Student: A phenylalanine sits on a helix at the binding site of our target, a putative gamma-glutamylcyclotransferase from Deinococcus, and a nanobody faces it.

The target sequence is MTVPVAVPGIGPLTTVFVYGTLMPGERNAGVAARGGTFTAQPATLRGHRLLHLTPEAYPAVIPGIAQDFVLGHALTYTPADWHAALPFLDALEGTEETPPLYTREQVELDVEGGQLLPAWVYLYARADRLEQPGADAIASGDWREAPDRMRPRPSDR

The starting nanobody is EVQLVESGGGLVQPGGSLRLSCAASGSISSINIMAWYRQAPGKGRELVAGIIRGRSPIYADSVKGRFTISRDNAKNTLYLQMNSLRPEDTAVYYCAFFSKREPHDDVEEYWGQGTLVTVSS

A model of the two together, with the target as the first chain:
């Protein structure tokens, strides 16, 4: 039995924390906009670890210790767009695969001014994969340090 | 590669109906999301409706209950049935297909050229 996370105040559940391929400037950034209109701001997710998966070339974020953190962006969709954006993002993150690739969870983000911003995040769901080679911590919390994140698109497969 | 061609736009009075079609050529086996977008003059392109593999169709709040998205796999064609049309539905409507999500792949986007829908008295 899991207890729902209690979040102070009513956060806009229209916010998602992106820390990998959906970040501004990364290979799938344009796809985030296809789900709807949003504003973006830098944000930090504390208490979580950032890993890079090789050869997959995408990140995994999982719960960690209090000192762990992940750097990224909070994307806040307009309320009008959110109902369509959410299942769009879920589909792209593989949440309905068996087993799921990522699961969507509620978290609190640190944003400018020391404020806490409630948000959704996609956490990596395949624990067995993390026990295999090619799951390497990125201590800086910044996935942009991953060496192969800008891999050429495999258009000929 | 996927090529998309929309049709079915036109001029219609408020309260009327139109059915948009999007004919796809090429292999669509890798496509995860098939969607209609629209763009009114001076505005950004917005999602109208989508079919997501393995899920119920999704709709923008502004069209829910009035528009129905569907597809015919035998004809590789995506449809948008638009009923109870309003002047604010006036826009160029675009068909868009997005690749199946793969752990190692970029997401590929395929877009049609658009079809104009004008709703006016």
């Amino acid at each position: 039995m899991t207890v729902p996370v209690a979040v102070p105040g009513i956060g806009p559940l229209t916010t998602v924390f992106v820390y990998g391929t959906l970040m501004p400037g990364e290979r799938n950034a344009g796809v985030a906009a296809r789900g709807g209109t949003f504003t973006a701001q830098p944000a930090t997710l504390r208490g979580h670890r950032l890993l890079h998966l090789t050869p997959e070339a995408y990140p995994a974020v999982i719960p960690g210790i209090a000192q762990d953190f992940v750097l990224g962006h909070a994307l806040t969709y307009t309320p009008a767009d959110w109902h369509a954006a959410l299942p769009f993002l879920d589909a792209l993150e593989g949440t309905e695969e068996t087993p799921p690739l990522y699961t969507r969870e509620q978290v609190e983000l640190d944003v400018e001014g020391g404020q806490l911003l409630p948000a959704w995040v996609y956490l990596y769901a395949r624990a067995d994969r993390l026990e295999q080679p090619g799951a390497d911590a990125i201590a800086s919390g910044d996935w942009r340090e991953a060496p192969d994140r800008m891999r050429p698109r495999p258009s000929d497969r | 590669e996927v090529q998309l061609v929309e049709s079915g736009g036109g001029l219609v009075q408020p309260g009327g109906s139109l059915r948009l079609s999007c004919a796809a050529s090429g292999s669509i086996s890798s496509i995860n999301i098939m969607a209609w977008y629209r763009q009114a003059p001076g505005k950004g392109r917005e999602l109208v409706a989508g079919i997501i593999r393995g899920r119920s169709p999704i709709y923008a709040d502004s069209v829910k209950g009035r528009f129905t998205i569907s597809r015919d796999n035998a004809k590789n064609t995506l449809y948008l049935q638009m009923n109870s049309l309003r002047p604010e539905d006036t826009a160029v409507y675009y068909c868009a297909f997005f690749s199946k999500r793969e752990p190692h792949d970029d997401v590929e986007e395929y877009w049609g050229q658009g079809t104009l829908v004008t709703v006016s008295s």

How do they meet?

Tutor: Every structure and binding effect here is inferred by computation, not observed. Numbering runs sequentially along each chain, without an antibody scheme. That phenylalanine is target Phe88, touched by binder Ile33 in CDR1 and Phe98 in CDR3. CDR2 lies against target Ala84, Pro87 and Glu96, while acidic CDR3 residues pair with target Arg27 and Arg34. This design is the current lead.

Student: True or false: the Arg55Ala, Phe98Tyr, Asp105Gly mutant would outperform it.

Tutor: False, it is predicted to underperform, and has no reliable pose. Alanine cannot keep binder Arg55's salt bridge to target Glu96, and tyrosine adds a hydroxyl where Phe98 rests on target Arg34 and Phe88. Either could hurt; binder Asp105 has no steady contact to lose.

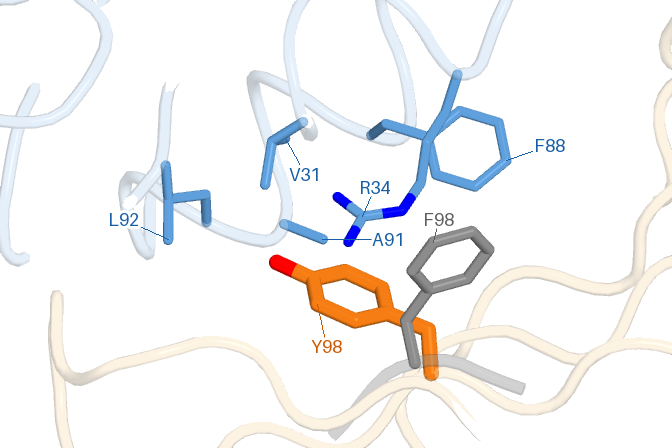
Phe98Tyr near target Arg34 and Phe88, with the old side chain gray, the new one orange and target residues blue. Each close-up shows one of several predicted models, with close polar atoms joined by dashes; the text goes by what most predictions agree on, which may be fewer bonds.

Student: What happens to binding with Ile58Val in CDR2 and Arg101Gln in CDR3?

Tutor: It likely goes down, and the placement becomes uncertain. Binder Ile58 covers target Ala84 and Pro87, which the shorter valine may reach less well. Binder Arg101 has no stable partner, but its mutation could still contribute.

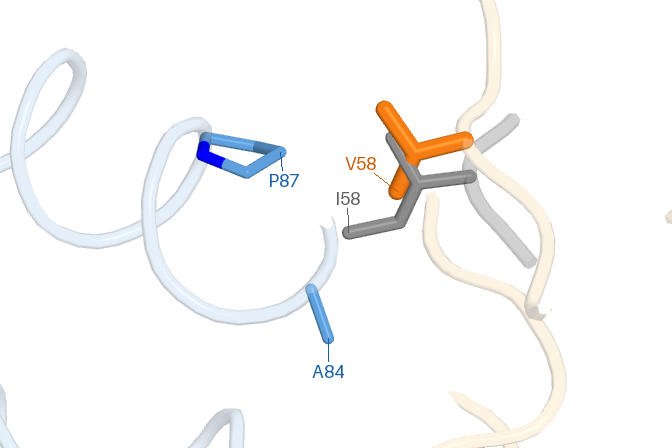
Ile58Val beside target Ala84 and Pro87.

Student: Could Arg55Tyr, His104Gly and Glu108Asp boost affinity?

Tutor: Yes, they likely do, and this mutant becomes the current lead. Binder Tyr55 trades the salt bridge for a hydrogen bond to target Glu96 and lays its ring against Pro87, Asp90 and Glu96. Gly104, like the histidine, only grazes the target. Binder Asp108 and Asp105 gain salt bridges to target Arg153 and Arg151, respectively, so the credit cannot go to one mutation.

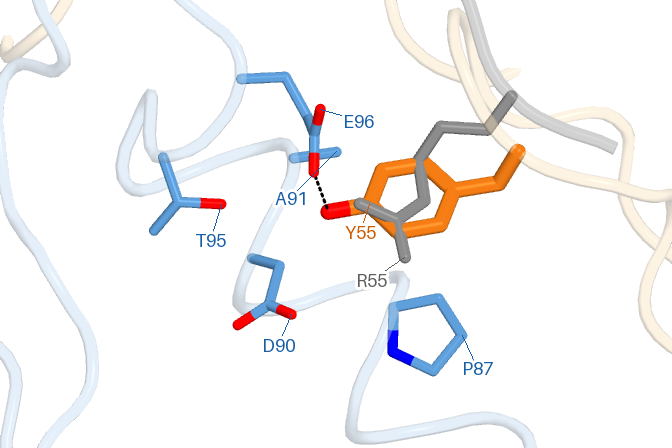
Arg55Tyr among target Pro87, Asp90 and Glu96.

Student: True or false: adding Ser99Tyr and Arg101Glu in CDR3 would beat the current lead.

Tutor: False, the two are predicted to roughly tie, so neither mutation is kept. Binder position 99 finds no steady partner either way. Glu101 merely brushes target Ser155, whereas arginine rests on Pro154, and binder Asp105 loses its bridge to target Arg151. Those contacts appear to matter little.

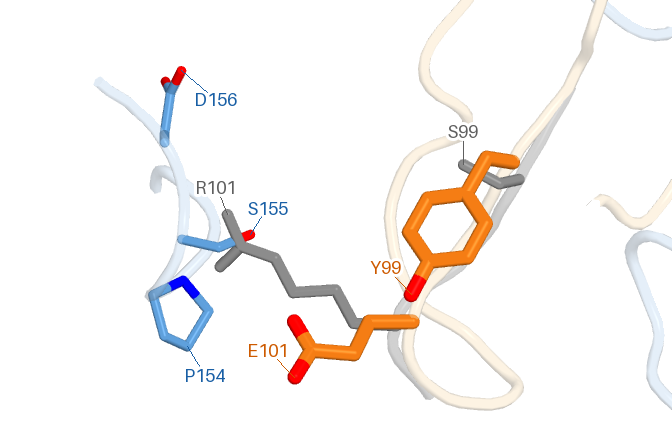
Arg101Glu and Ser99Tyr, with target Pro154, Ser155 and Asp156.

Student: What happens with Ile58Val, Tyr59Arg and Phe98Asn?

Tutor: Predicted binding falls sharply, with no dependable pose. Small, polar asparagine is probably a poor substitute for binder Phe98 against target Arg34 and Phe88. Valine also trims the side chain touching target Ala84. Binder Tyr59 bonds to target His83 through its backbone, so arginine's effect is harder to judge.

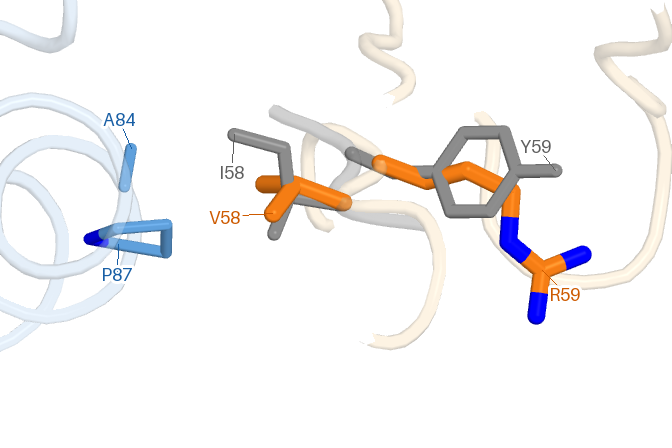
Ile58Val and Tyr59Arg, with target Ala84 and Pro87.

Student: Could Tyr55Arg, Lys100Phe and Glu109Leu strengthen binding?

Tutor: No, they likely weaken it greatly, and no convincing complex forms. The binder gives up its ring against target Pro87, Lys100's hydrogen bond to the backbone of target Leu92, and Glu109's salt bridge to target Arg34. These losses cannot be weighed separately.

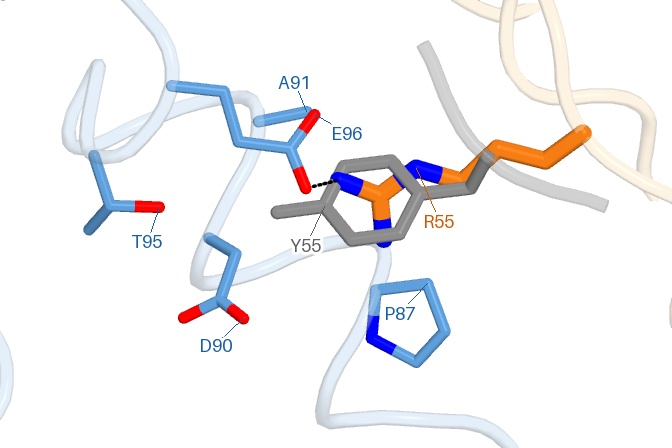
Tyr55Arg near target Pro87, Asp90 and Glu96.

Student: True or false: the Tyr59Arg, Asp106Gly mutant would do better than the current lead.

Tutor: False, it is expected to do far worse, and its pose is unresolved. Glycine removes binder Asp106's salt bridge to target Arg27 and may loosen CDR3. But Tyr59Arg, at the contact with target His83, appears in another poor mutant too and could be responsible.

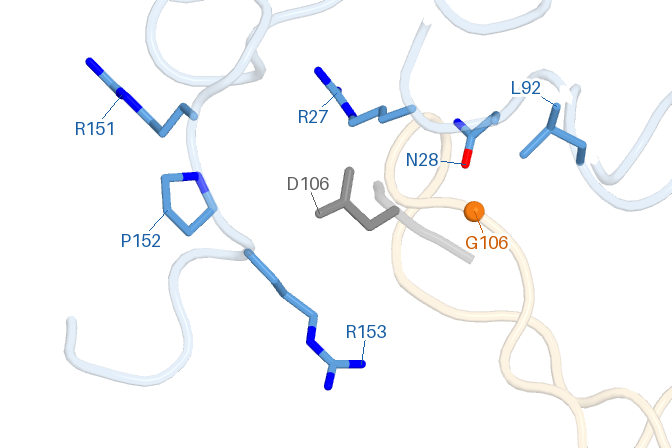
Asp106Gly near target Arg27 and Asn28.

Student: What happens to binding with Ile52Leu in CDR2 and Ser99Tyr?

Tutor: It likely goes up, and both mutations enter the current lead. Binder Leu52 keeps target Pro87 but loses Phe88, and Tyr99 has no steady contact. Binder Asp106 picks up a hydrogen bond to target Asn28, while Val107 lets go of Asn28 and Val31. These exchanges do not clearly explain the gain.

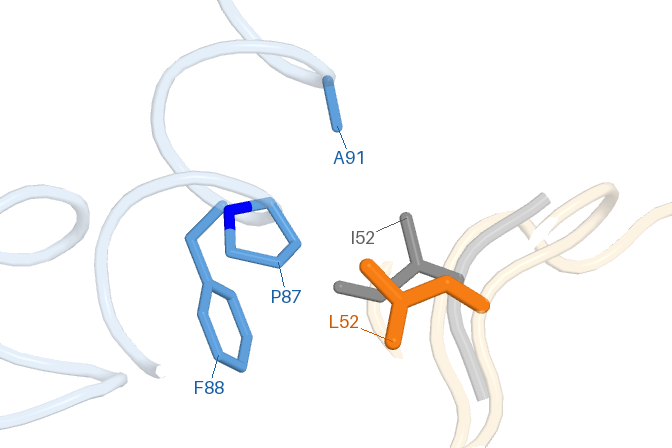
Ile52Leu beside target Pro87, Phe88 and Ala91.

Student: Could Phe98Ile, Glu102Gln and Asp106Pro raise affinity?

Tutor: No, predicted affinity drops steeply, and the binder shifts. Ile98 still touches target Arg34 and Phe88, though without a flat ring, and position 102 stays out of steady contact. Pro106 gives up aspartate's bonds to target Arg27 and Asn28. Binder Lys100 also loses its bonds to target Ala91 and Glu97, so the damage may come from the overall rearrangement.

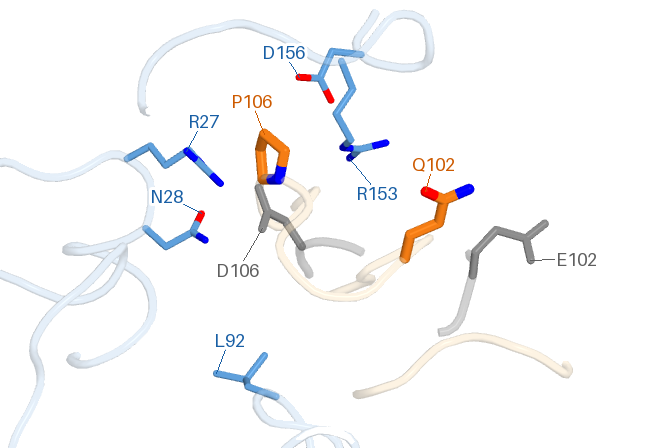
Asp106Pro and Glu102Gln, with target Arg27, Asn28 and Arg153.

Student: True or false: Tyr55Arg, Asp105Lys and Glu109Leu would improve on the current lead.

Tutor: False, the prediction is much poorer, without a trustworthy pose. The mutations remove binder Tyr55, which hydrogen-bonds to target Glu96, and Glu109, which pairs with target Arg34. Asp105 has no steady contact here, but lysine brings positive charge toward an arginine-rich surface, which may add repulsion.

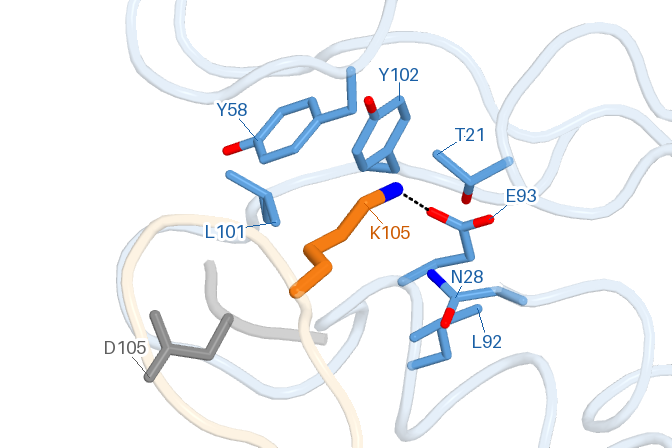
Asp105Lys near target Asn28, Tyr58 and Leu92.

Student: What happens with Phe98Val and Asp105Ser?

Tutor: Binding likely goes down a long way, and the nanobody finds no settled position. Since binder Asp105 lacks a stable partner, suspicion falls mainly on position 98. Valine is hydrophobic, but probably too short to span target Arg34 and Phe88 as the ring does.

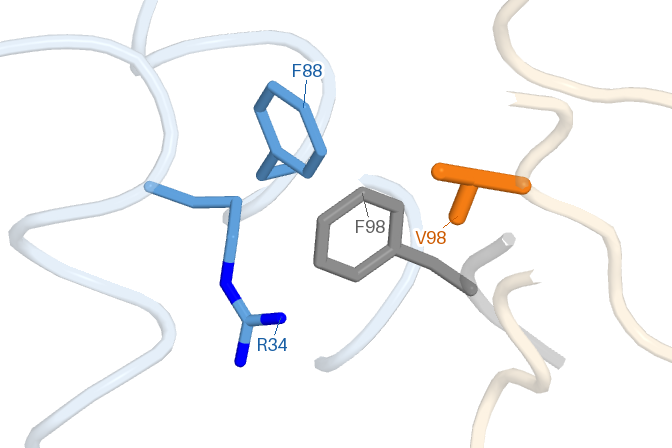
Phe98Val beside target Arg34 and Phe88.

Student: Could Ser56Phe in CDR2, with Phe98Thr and Arg101Lys, tighten binding?

Tutor: No, it is predicted to be far weaker, again with no reliable placement. Binder Ser56 has no steady contact and Arg101 only skims target Ser155. The clearest loss is Phe98's broad face against target Arg34 and Phe88, which threonine cannot supply.

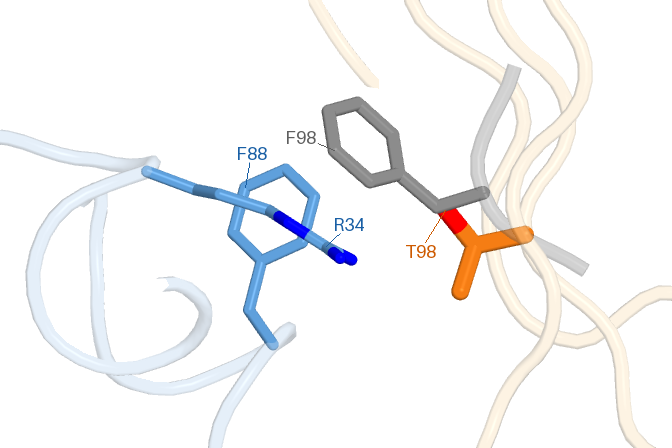
Phe98Thr beside target Arg34 and Phe88.

Student: True or false: the Leu52Ile, Lys100Phe, Asp106Pro mutant would outperform the current lead.

Tutor: True, it is predicted to, and it takes over with a shifted pose. Binder Ile52 regains target Phe88. Phe100 replaces lysine's polar bonds with packing on target Ala91 and Leu92, and Pro106 exchanges its salt bridge for packing on target Arg27 and Pro152. Better nonpolar coverage may outweigh the lost bonds. Both CDR3 mutations also occur in poor mutants, so their company matters.

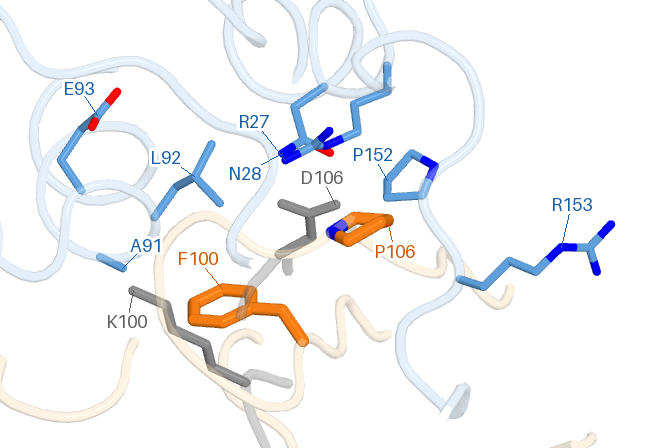
Asp106Pro and Lys100Phe, with target Arg27, Ala91, Leu92 and Pro152.

Student: What happens to binding with Tyr55Arg, Phe98Asp and Phe100Leu?

Tutor: It likely plunges, despite new salt bridges from binder Arg55 to target Asp90 and Glu96, and from Asp98 to target Arg34. Position 98 no longer covers target Phe88, Leu100 keeps target Leu92 but loses Ala91, and binder Ile58 leaves target Ala84. Charge pairs, which compete with water, seem unable to replace this packing.

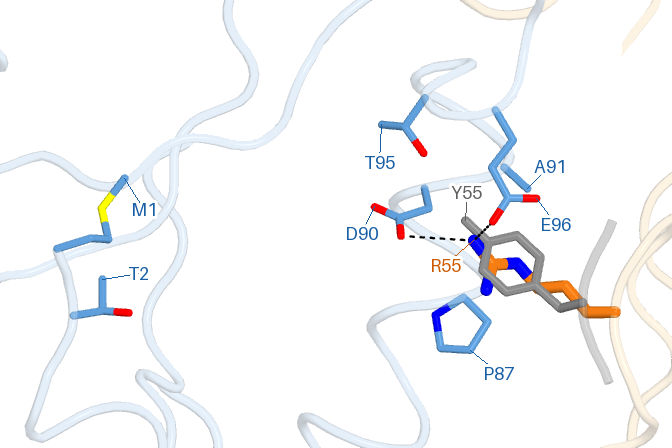
Tyr55Arg with target Pro87, Asp90 and Glu96.

Student: Could Phe98Lys, Gly104Val and Asp105Gln boost affinity?

Tutor: No, a large loss is expected, and the pose is uncertain. Lysine replaces the binder's ring with a positive charge beside target Arg34. In the current lead, the backbone of Gly104 bonds to target Arg27 and Leu92, and that of Asp105 to target Asn28. A branched valine could crowd this close approach.

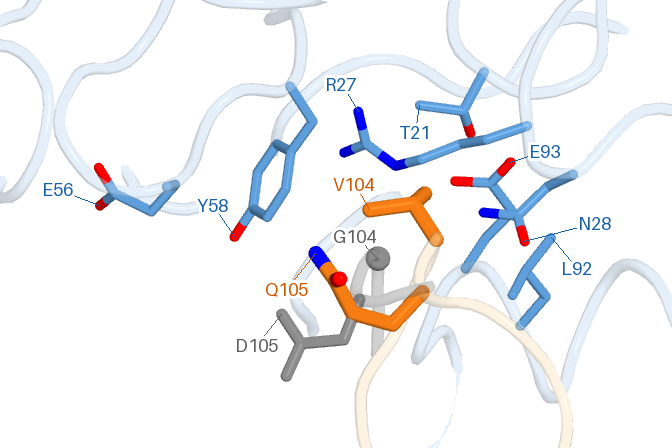
Gly104Val and Asp105Gln near target Arg27, Asn28 and Leu92.

Student: True or false: restoring two starting residues, with Tyr55Arg and Pro106Asp, would give a stronger binder.

Tutor: False, it is predicted to be weaker. Binder Arg55 and Asp106 recover salt bridges to target Glu96 and Arg27, respectively. But tyrosine's packing on target Pro87 and Asp90 disappears, as does binder Gly104's backbone bond to Arg27. Again, extra charge pairs do not appear to compensate.

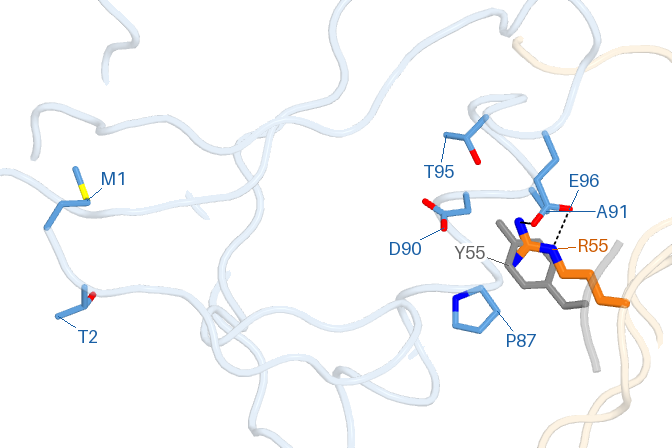
Tyr55Arg alongside target Pro87, Asp90 and Glu96.

Student: What happens with Tyr55Leu, Phe100Met and Val107Tyr?

Tutor: Binding likely falls a great deal, with no credible pose. The binder loses the rings lying against target Pro87, Asp90 and Glu96 and against Ala91 and Leu92. Tyrosine may also be too bulky where Val107 nestles against target Asn28 and Val31.

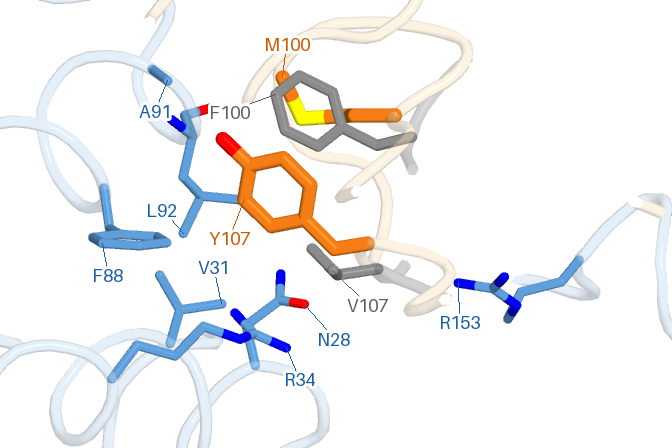
Val107Tyr and Phe100Met near target Asn28, Val31, Ala91 and Leu92.

Student: Could Ser56Glu and Pro106Ser increase affinity?

Tutor: Yes, they likely do, giving a new current lead. Binder position 56 has no steady contact before or after, and Ser106 gives up proline's packing to only graze target Asn28 and Leu92. However, binder Phe100 now reaches target Val31, and Asp105 gains a backbone bond and a salt bridge to target Arg27. Some packing on target Pro87 and Phe88 is lost. Serine may let CDR3 settle differently, though its effect is not isolated.

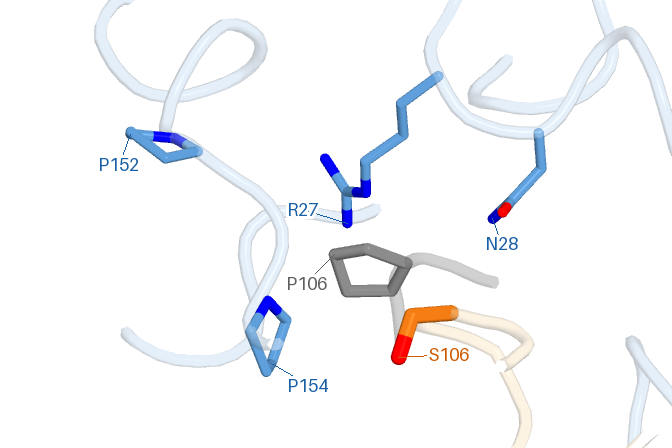
Pro106Ser near target Arg27, Asn28 and Pro152.

Student: Which design comes out best overall?

Tutor: That one, predicted to bind far better than the start, with a confidently modelled interface. It carries Arg55Tyr, Ser56Glu, Ser99Tyr, Lys100Phe, His104Gly, Asp106Ser and Glu108Asp.

Its sequence is EVQLVESGGGLVQPGGSLRLSCAASGSISSINIMAWYRQAPGKGRELVAGIIRGYEPIYADSVKGRFTISRDNAKNTLYLQMNSLRPEDTAVYYCAFFYFREPGDSVDEYWGQGTLVTVSS

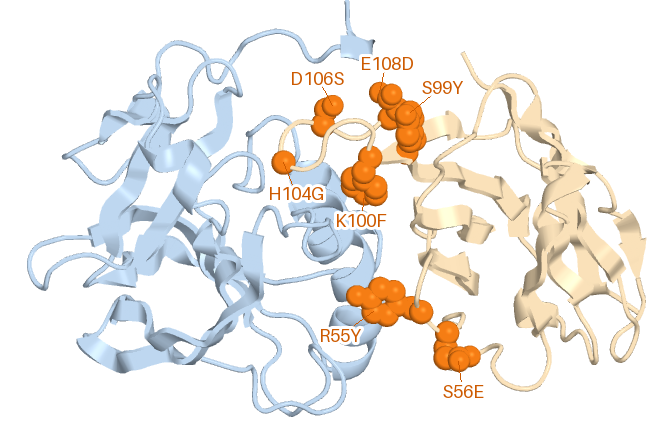
The final complex, with the target pale blue, the binder pale orange and side chains that differ from the start as orange spheres.

Student: So what does this target want from a binder?

Tutor: The predictions favor nonpolar coverage of its helices, edged with polar bonds. Binder Phe98 lies on target Arg34 and Phe88, and every mutant replacing it fares worse, although always alongside other mutations. Phe100 covers target Val31, Ala91 and Leu92. Smaller hydrophobic side chains at binder positions 33, 52, 58 and 107 meet target Phe88, Pro87, Ala84 and Val31, respectively.

At the edges, the predictions favor binder Tyr55 hydrogen-bonding to target Asp90 and Glu96, and acidic residues at 105 and 109 for target Arg27 and Arg34. Framework Tyr37 holds the backbone of target Arg34, and Gly104 brings the binder's backbone up to target Leu92. Position 106 need not carry a charge. The predictions discourage trading aromatic rings for salt bridges, adding positive charge near the target's arginines, and putting bulk where CDR3 runs close to the surface.